# Antibody side chains at a loop and sheet of a DUF3143 protein

An aspartate in a short loop between two strands was the most distinctive residue of the site on the target, a DUF3143 domain-containing protein from Synechococcales. The binder was an antibody Fv. All structures and binding effects described here were computational estimates and would need testing by experiment.

Target sequence: MRALETWLADLGAVRSDQDACLWQWSQPLWSAQIRLDQEDLQVIWLQDGATSQRSFPYGLSRLDIEAAMRAGP

Starting Fv: VH: EVQLVQSGAEVKKPGASVKVSCKASGYTFTNLNIHWVRQAPGQGLEWIGGIRPYNGDAFYRRKFQGRVTMTADTSTSTVYMELSSLRSEDTAVYYCARIEKTSRLGFAYWGQGTLVTVSS VL: DVQVTQSPSSLSASVGDRVTITCRSSQSLTIFGILTVLSWYLHKPGKAPQLLIYEASKRASGVPDRFSGSGSGTDFTLTISSLQPEDFATYYCQQSFEYPLTFGQGTKVEIK

In silico complex, binder last:
Amino acid sequence: MRALETWLADLGAVRSDQDACLWQWSQPLWSAQIRLDQEDLQVIWLQDGATSQRSFPYGLSRLDIEAAMRAGP
Amino acid sequence: EVQLVQSGAEVKKPGASVKVSCKASGYTFTNLNIHWVRQAPGQGLEWIGGIRPYNGDAFYRRKFQGRVTMTADTSTSTVYMELSSLRSEDTAVYYCARIEKTSRLGFAYWGQGTLVTVSS
Amino acid sequence: DVQVTQSPSSLSASVGDRVTITCRSSQSLTIFGILTVLSWYLHKPGKAPQLLIYEASKRASGVPDRFSGSGSGTDFTLTISSLQPEDFATYYCQQSFEYPLTFGQGTKVEIK
């Protein structure tokens, strides 16, 4: 979990003051809410009034997860 | 301050087309989508679709597919919605709307509305 | 598509009354237990709709404290704790889970 938290911080995500497992990642055209769950990383993208969502098992490479997250919704 | 200012009321005959404009100000026009919502007399709010001004991509509710076209003009910060093959049931007030970037969800900014009347 | 249905379709109330409006979704609007994507609007004839509540329970800027939203999953409530003269309007819920964005059919709050 600490390595994942460092990785999220390096991407520019910000941890919630109210929930240590919840992170906000803002981009120019969309934002994401990211939850560090027990077995996976849960991502909710918010773009222009709608959402989409995906879970990433922690067994996936971080490069693959980062690429999927940056591609956006 | 964010403002959306729409073109004036229109009266059309069945089978015609109408084009409503929505001029945006107070933010970077290309950064946020503009959506269109209508209300027919005695009816609720109905989402029509939206457009991404940054690249001109539009997305429409299925029932309007083939009759609606949305375009953006970045030089004037204006979005247009054109509805063709008008019917009497298309009589409605048409609103443009934009989501608040910081609130993430919901339409916090709305145009004043444009009444489109379709009558014989 | 996600559908949202409001109840009641209309109601009559007096100034000072507590008013409760419900909205039910055809599928859960709560994502991963952390984000609930339902909004509430107030709409008066001749005016643009006004955002009251976003994320099921958060008041939009400038919205009075008498407006509150609650609920998660598929069942949602808008409450007006003490109805004021300016609150006689039609209220709509709206889901933001996916396109097409959909509104409830509306609840008209009329003066008794």

Numbering runs sequentially along each chain. Antibody residues are labelled heavy or light, and all others belong to the target. In the starting model, heavy CDR1 and light CDR3 met the aspartate, Asp48, while light CDR1 lay across the strands around Ile44. Each mutant was made from, and compared with, the current lead, initially the starting Fv.

## Heavy Asn33Trp + heavy Leu105Tyr + light Leu35Trp

Heavy Asn33 hydrogen-bonded to Asp48, both leucines touched Leu46, and light Leu35 also met Ile44. With aromatics at all three positions, the mutant scored far below the current lead. It could not be placed reliably, perhaps because the rings were too bulky.

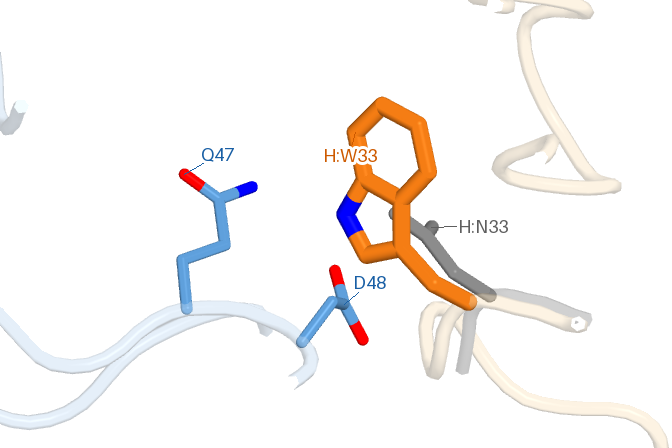
Heavy Asn33Trp is overlaid on the earlier pose near Gln47 and Asp48, with the old side chain gray, the new one orange and the target residues blue. The close-ups each come from a single predicted structure, whose polar contacts are dashed; the text follows the consensus of the predictions, so the two can differ.

## Heavy Arg104Tyr + light Phe32Leu + light Leu101Arg

Heavy Arg104 rested against Leu46, light Phe32 covered Gln42, Ile44 and Gln53, and light Leu101 grazed Gly49 and Ala50. The combination scored far below the lead. No dependable complex emerged, leaving the responsible swap unidentified.

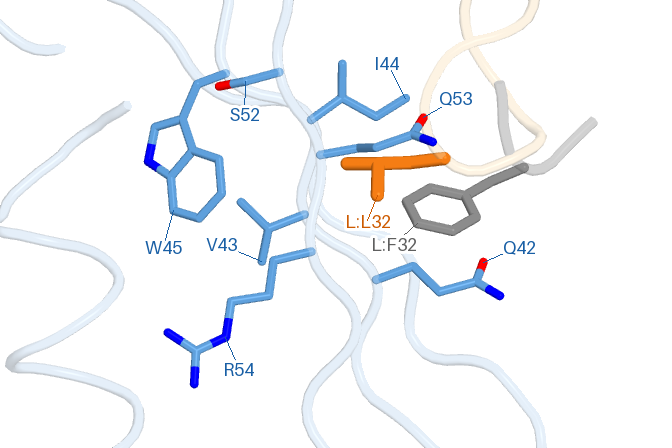
Light Phe32Leu is overlaid on the earlier pose beside Gln42, Ile44 and Gln53.

## Heavy Asn31Ser + light Leu35His

Heavy Asn31 only brushed Leu29, whereas light Leu35 sat against Ile44 and Leu46. This pair scored far below the lead, and its placement was uncertain. A polar imidazole plausibly suited that aliphatic patch poorly.

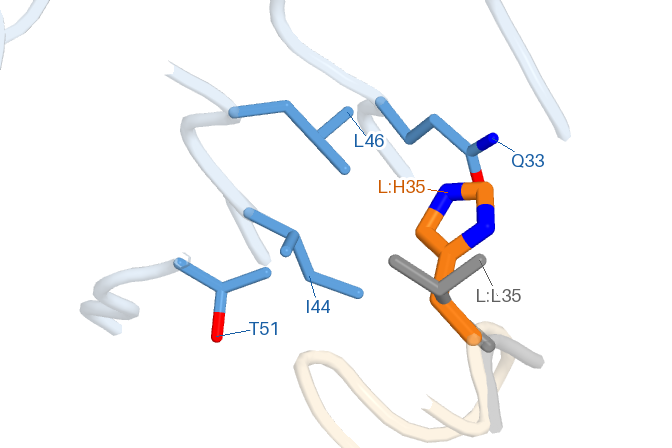
Light Leu35His is superimposed on the earlier pose near Ile44 and Leu46.

## Heavy Thr102Gln + light Phe97Lys

Heavy Thr102 had no lasting target contact, and light Phe97 bonded to Thr51 through its backbone. The mutant scored above the current lead and replaced it.

Heavy Gln102 hydrogen-bonded to the backbones of Leu29 and Asp48 and lay against Leu29 and Trp30. Light Lys97 added a bond between its main chain and that of Thr51. Glutamine's longer reach probably let it bridge two target loops, although neither swap was tested alone.

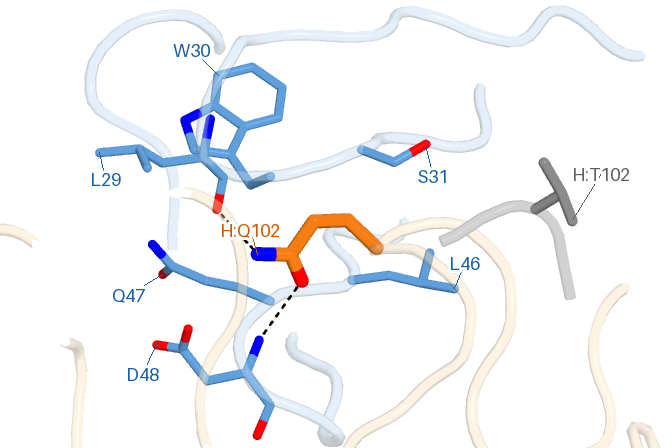
Heavy Thr102Gln appears near Leu29, Trp30 and Asp48, with the old binder laid onto the new pose.

## Heavy Gln102Ile + heavy Leu105Val + light Ile34Gln

Heavy Gln102 formed that bridge, heavy Leu105 touched Leu46 and Gly49, and light Ile34 contacted Leu22, Arg35 and Ile44. Swapping them gave a mutant that scored far below the lead, with no trustworthy pose. Isoleucine's lack of an amide, valine's shorter reach and added polarity in light CDR1 could each have contributed.

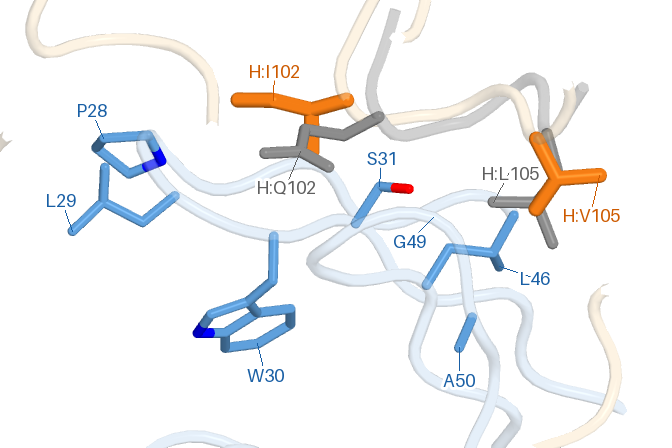
Heavy Gln102Ile + heavy Leu105Val are shown with Leu29, Trp30, Leu46 and Gly49.

## Heavy Arg52Lys + light Ile34Met

Heavy Arg52 lay against Asp48 in a salt bridge, while light Ile34 met Leu22, Arg35 and Ile44. These conservative swaps scored below the lead. Lysine kept the salt bridge without the packing, and methionine extended its contacts to target Gln33 and Ile34. The wider footprint may not have repaid methionine's flexibility or the loss of arginine's broad guanidinium group.

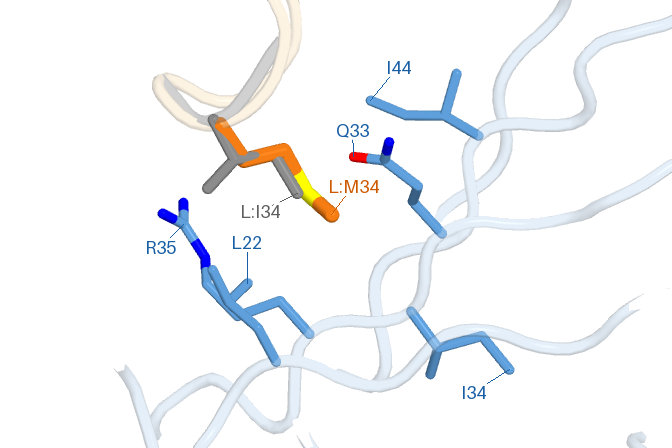
Light Ile34Met is shown against Leu22, Arg35 and Ile44.

## Light Phe32Tyr + light Gly33Ala + light Leu101Asn

Light Phe32 covered Gln42, Ile44, Gln53 and Arg54. Light Gly33 skimmed Arg35, as light Leu101 did Gly49 and Ala50. The result scored below the lead. Tyrosine lost the Arg54 contact, alanine added little, and asparagine bonded to the Gly49 backbone. Stripping water from the new polar groups may have cost more than that bond returned.

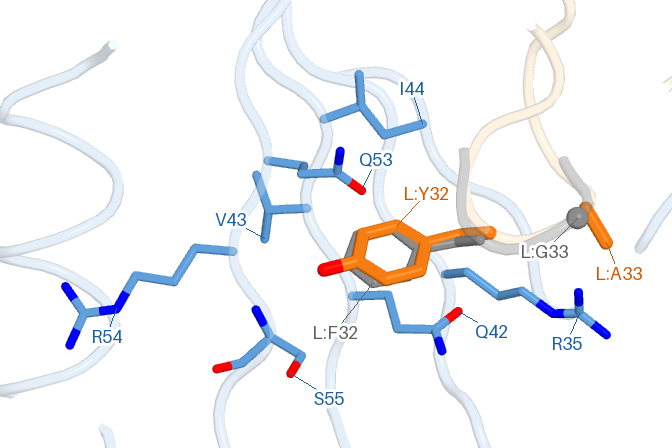
Light Phe32Tyr + light Gly33Ala appear beside Arg35, Gln42, Ile44 and Gln53.

## Light Ile31Leu + light Phe32Met

Light Ile31 touched Ile44, Thr51 and Gln53, next to light Phe32 on the strands. The mutant scored below the current lead. Both replacements kept the same partners, so the contacts did not explain the drop.

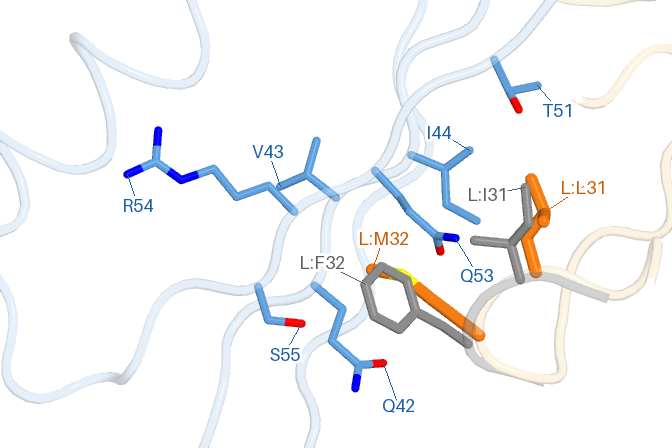
Light Ile31Leu + light Phe32Met are shown over Gln42, Ile44, Thr51 and Gln53.

## Light Lys97Leu + light Tyr99Lys

Light Lys97 held Thr51 through its main chain, while light Tyr99 bonded to the Asp48 backbone and touched Ala50. Scoring above the lead, this pair was carried forward.

Leucine preserved the Thr51 bonds, which required no particular side chain. Light Lys99 formed a salt bridge with Asp48, and heavy Phe59 came against the same aspartate, although heavy His35 lost its hydrogen bond there. Either the new charge pair or the leucine could have supplied the gain.

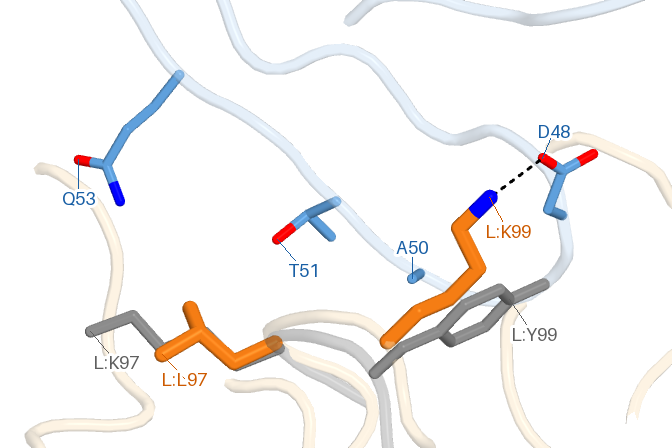
Light Lys97Leu + light Tyr99Lys appear with Asp48, Ala50 and Thr51.

## Heavy Asn31Ser + heavy Asn33Ala

Heavy Asn31 now made no steady contact, and heavy Asn33 hydrogen-bonded to Asp48. The mutant scored about level with the lead, which was retained. Serine grazed Pro28 and Leu29, alanine nestled against Asp48, and heavy His35 regained its bond. Heavy Gln102 lost contacts with Trp30 and Ser31, so gains and losses may have cancelled.

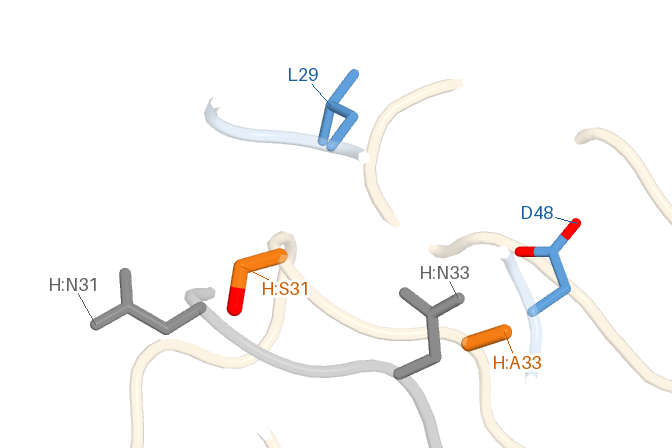
Heavy Asn31Ser + heavy Asn33Ala are shown near Leu29 and Asp48.

## Heavy Asn31Ser + heavy Asn33Ala + light Lys99Tyr

The same heavy swaps were joined by replacement of light Lys99, a salt-bridge partner of Asp48. This mutant scored roughly even with the lead and was not adopted. Tyrosine recovered its contacts with Ala50 and the Asp48 backbone. In this background, lysine and tyrosine appeared to be comparable ways of holding the loop.

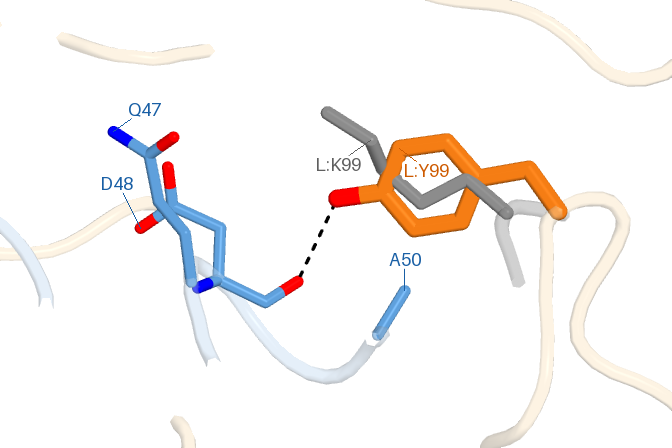
Light Lys99Tyr is shown beside Gln47, Asp48 and Ala50.

## Heavy Asn55Phe + heavy Phe59Ile

Heavy Asn55 lay at the edge of Leu29, and heavy Phe59 rested against Asp48. Together the swaps scored far below the lead. The new phenylalanine reached Leu29, but isoleucine made no stable contact and the heavy Arg52 salt bridge disappeared. A looser hold on Asp48 probably outweighed the added hydrophobic contact.

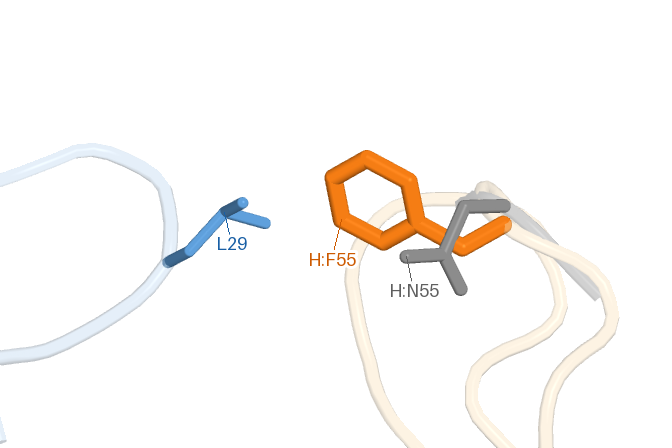
Heavy Asn55Phe appears beside Leu29, with the old binder laid onto the new pose.

## Heavy His35Lys + light Leu35Thr

Heavy His35 adjoined Asp48, and light Leu35 covered Ile44 and Leu46. The mutant scored far below the lead and yielded no reliable complex. Lysine may have fitted poorly despite its complementary charge, or threonine may have been too short and polar for the patch.

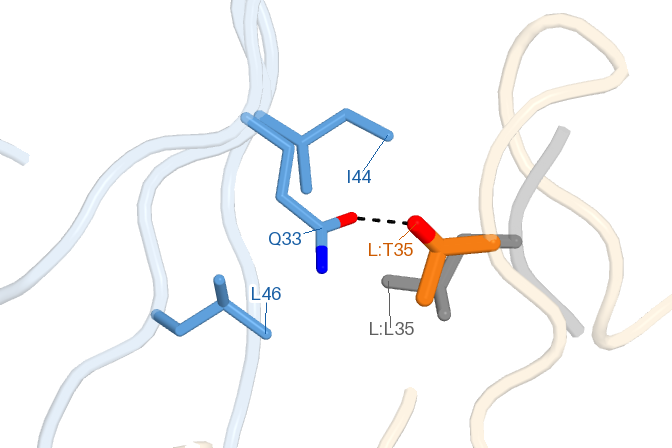
Light Leu35Thr is shown with Gln33, Ile44 and Leu46.

## Heavy Ser103Lys + light Ser96Asp + light Leu97Val

Heavy Ser103 lightly touched Gln24, Ser31 and Leu46, while light Ser96 and light Leu97 paired with the Thr51 backbone. This set scored far below the lead. Its binding mode was unresolved, so crowding by lysine and disturbed backbone pairing remained conjectures.

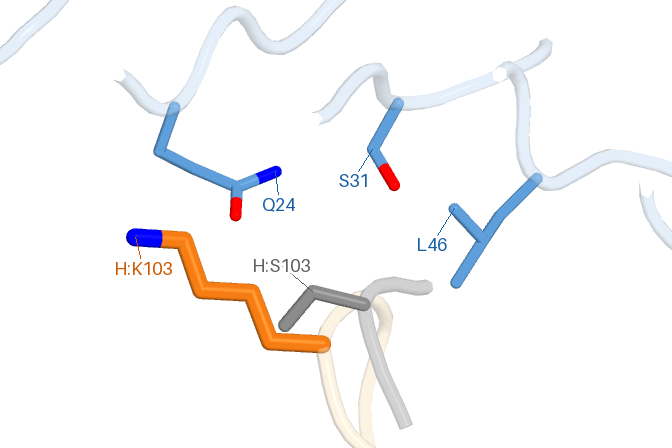
Heavy Ser103Lys is overlaid on the earlier pose near Gln24, Ser31 and Leu46.

## Light Phe32Asp + light Leu35His

Both original residues contacted Ile44, with light Phe32 also covering Gln42 and Gln53, and light Leu35 meeting Leu46. Their polar replacements scored far below the lead. Aspartate scarcely reached Arg35 and Gln42, while histidine bonded to Gln33 and kept Leu46. Neither covered Ile44, suggesting that a hydrogen bond could not replace hydrophobic burial there.

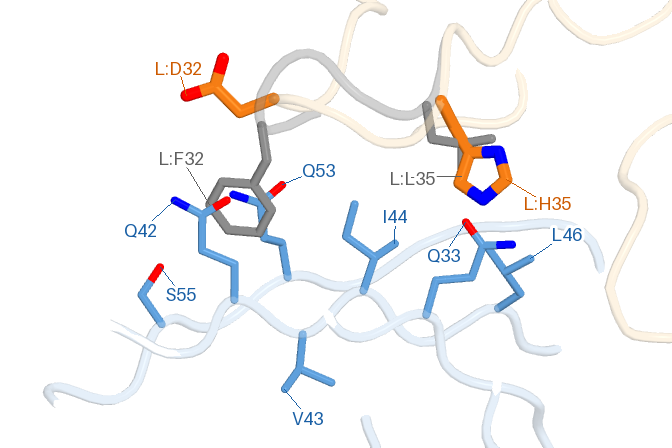
Light Phe32Asp + light Leu35His appear with Gln33, Gln42, Ile44 and Leu46.

## Heavy Asn33Ala + light Val37Thr + light Lys99Tyr

Heavy Asn33 and light Lys99 both engaged Asp48, and light Val37 grazed Thr51. The mutant scored above the current lead and succeeded it.

Alanine lay against Asp48 and bonded to it through its own backbone, while light Tyr99, heavy His35 and heavy Gln102 bonded to the aspartate's backbone. The similar mutant that had scored level differed only in having heavy Ser31 and light Val37. Threonine, the retained heavy Asn31 or both therefore seemed to matter, though threonine's faint contact with Thr51 offered no explanation.

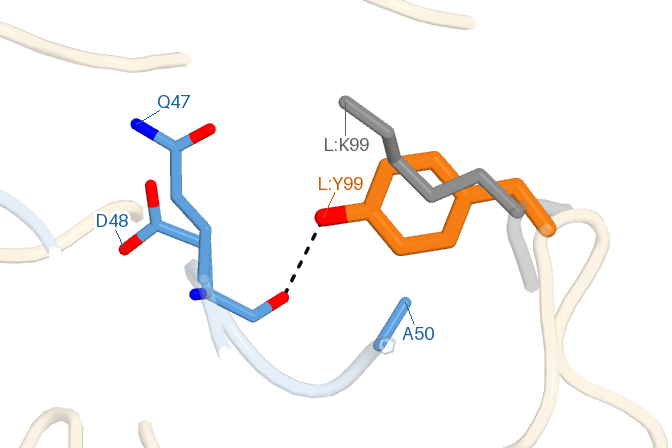
Light Lys99Tyr appears near Gln47, Asp48 and Ala50.

## Heavy Gln102Pro + light Ile31Val + light Thr37Val

Heavy Gln102 linked Leu29 and Trp30 with Asp48, light Ile31 touched Ile44, Thr51 and Gln53, and light Thr37 brushed Thr51. The combination scored below the lead. Proline stayed against Leu29 and Trp30 but made no hydrogen bonds to the target, and light Val31 lost Thr51. Either loss could have contributed, as could removing the threonine.

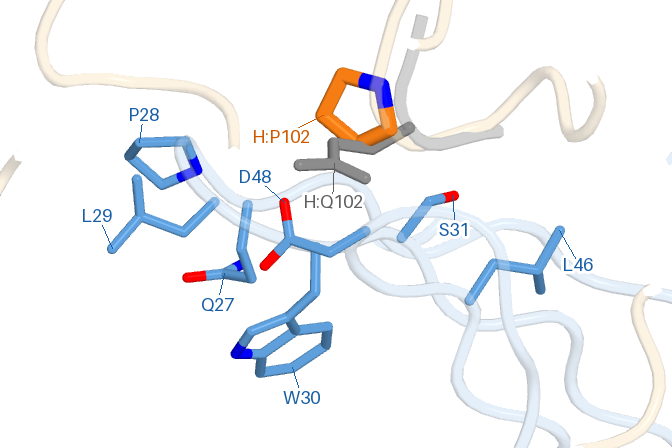
Heavy Gln102Pro is shown with Leu29, Trp30 and Asp48.

## What the predictions favored

The best design carried heavy Asn33Ala + heavy Thr102Gln + light Val37Thr + light Phe97Leu. It scored far above the starting Fv, and its interface was predicted with confidence.

Final Fv: VH: EVQLVQSGAEVKKPGASVKVSCKASGYTFTNLAIHWVRQAPGQGLEWIGGIRPYNGDAFYRRKFQGRVTMTADTSTSTVYMELSSLRSEDTAVYYCARIEKQSRLGFAYWGQGTLVTVSS VL: DVQVTQSPSSLSASVGDRVTITCRSSQSLTIFGILTTLSWYLHKPGKAPQLLIYEASKRASGVPDRFSGSGSGTDFTLTISSLQPEDFATYYCQQSLEYPLTFGQGTKVEIK

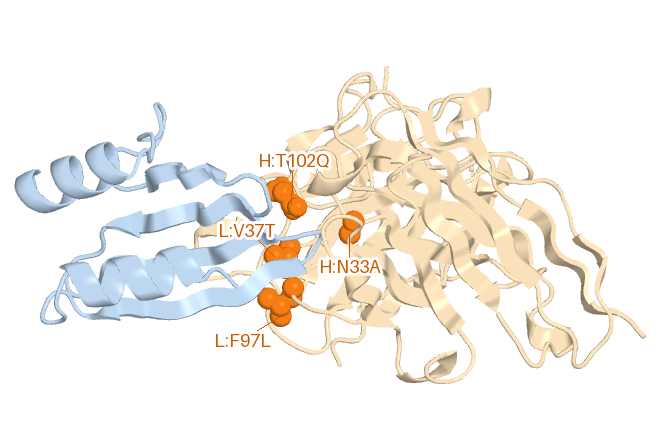
The final complex shows the target in pale blue and the binder in pale orange, with side chains that differ from the start as orange spheres.

The predictions favored a binder that surrounded Asp48, with a salt bridge from heavy Arg52, a small residue at heavy 33, and hydrogen bonds to the target backbone from heavy His35 and light Tyr99. Lysine also served at light 99. At heavy 102, they favored a glutamine long enough to join this loop to Leu29. Light 97 held Thr51 through its backbone and accepted several side chains.

Over the strands, the models preferred hydrophobic side chains of particular shapes: light Ile31, light Phe32, light Ile34 and light Leu35 around Ile44, and heavy Leu105 against Leu46. Mutants that made this cluster more polar, bulkier, shorter or more flexible all scored lower, although each carried several swaps. The predictions therefore argued against reshaping it, and against trading contacts with Asp48 for packing at the rim of the site.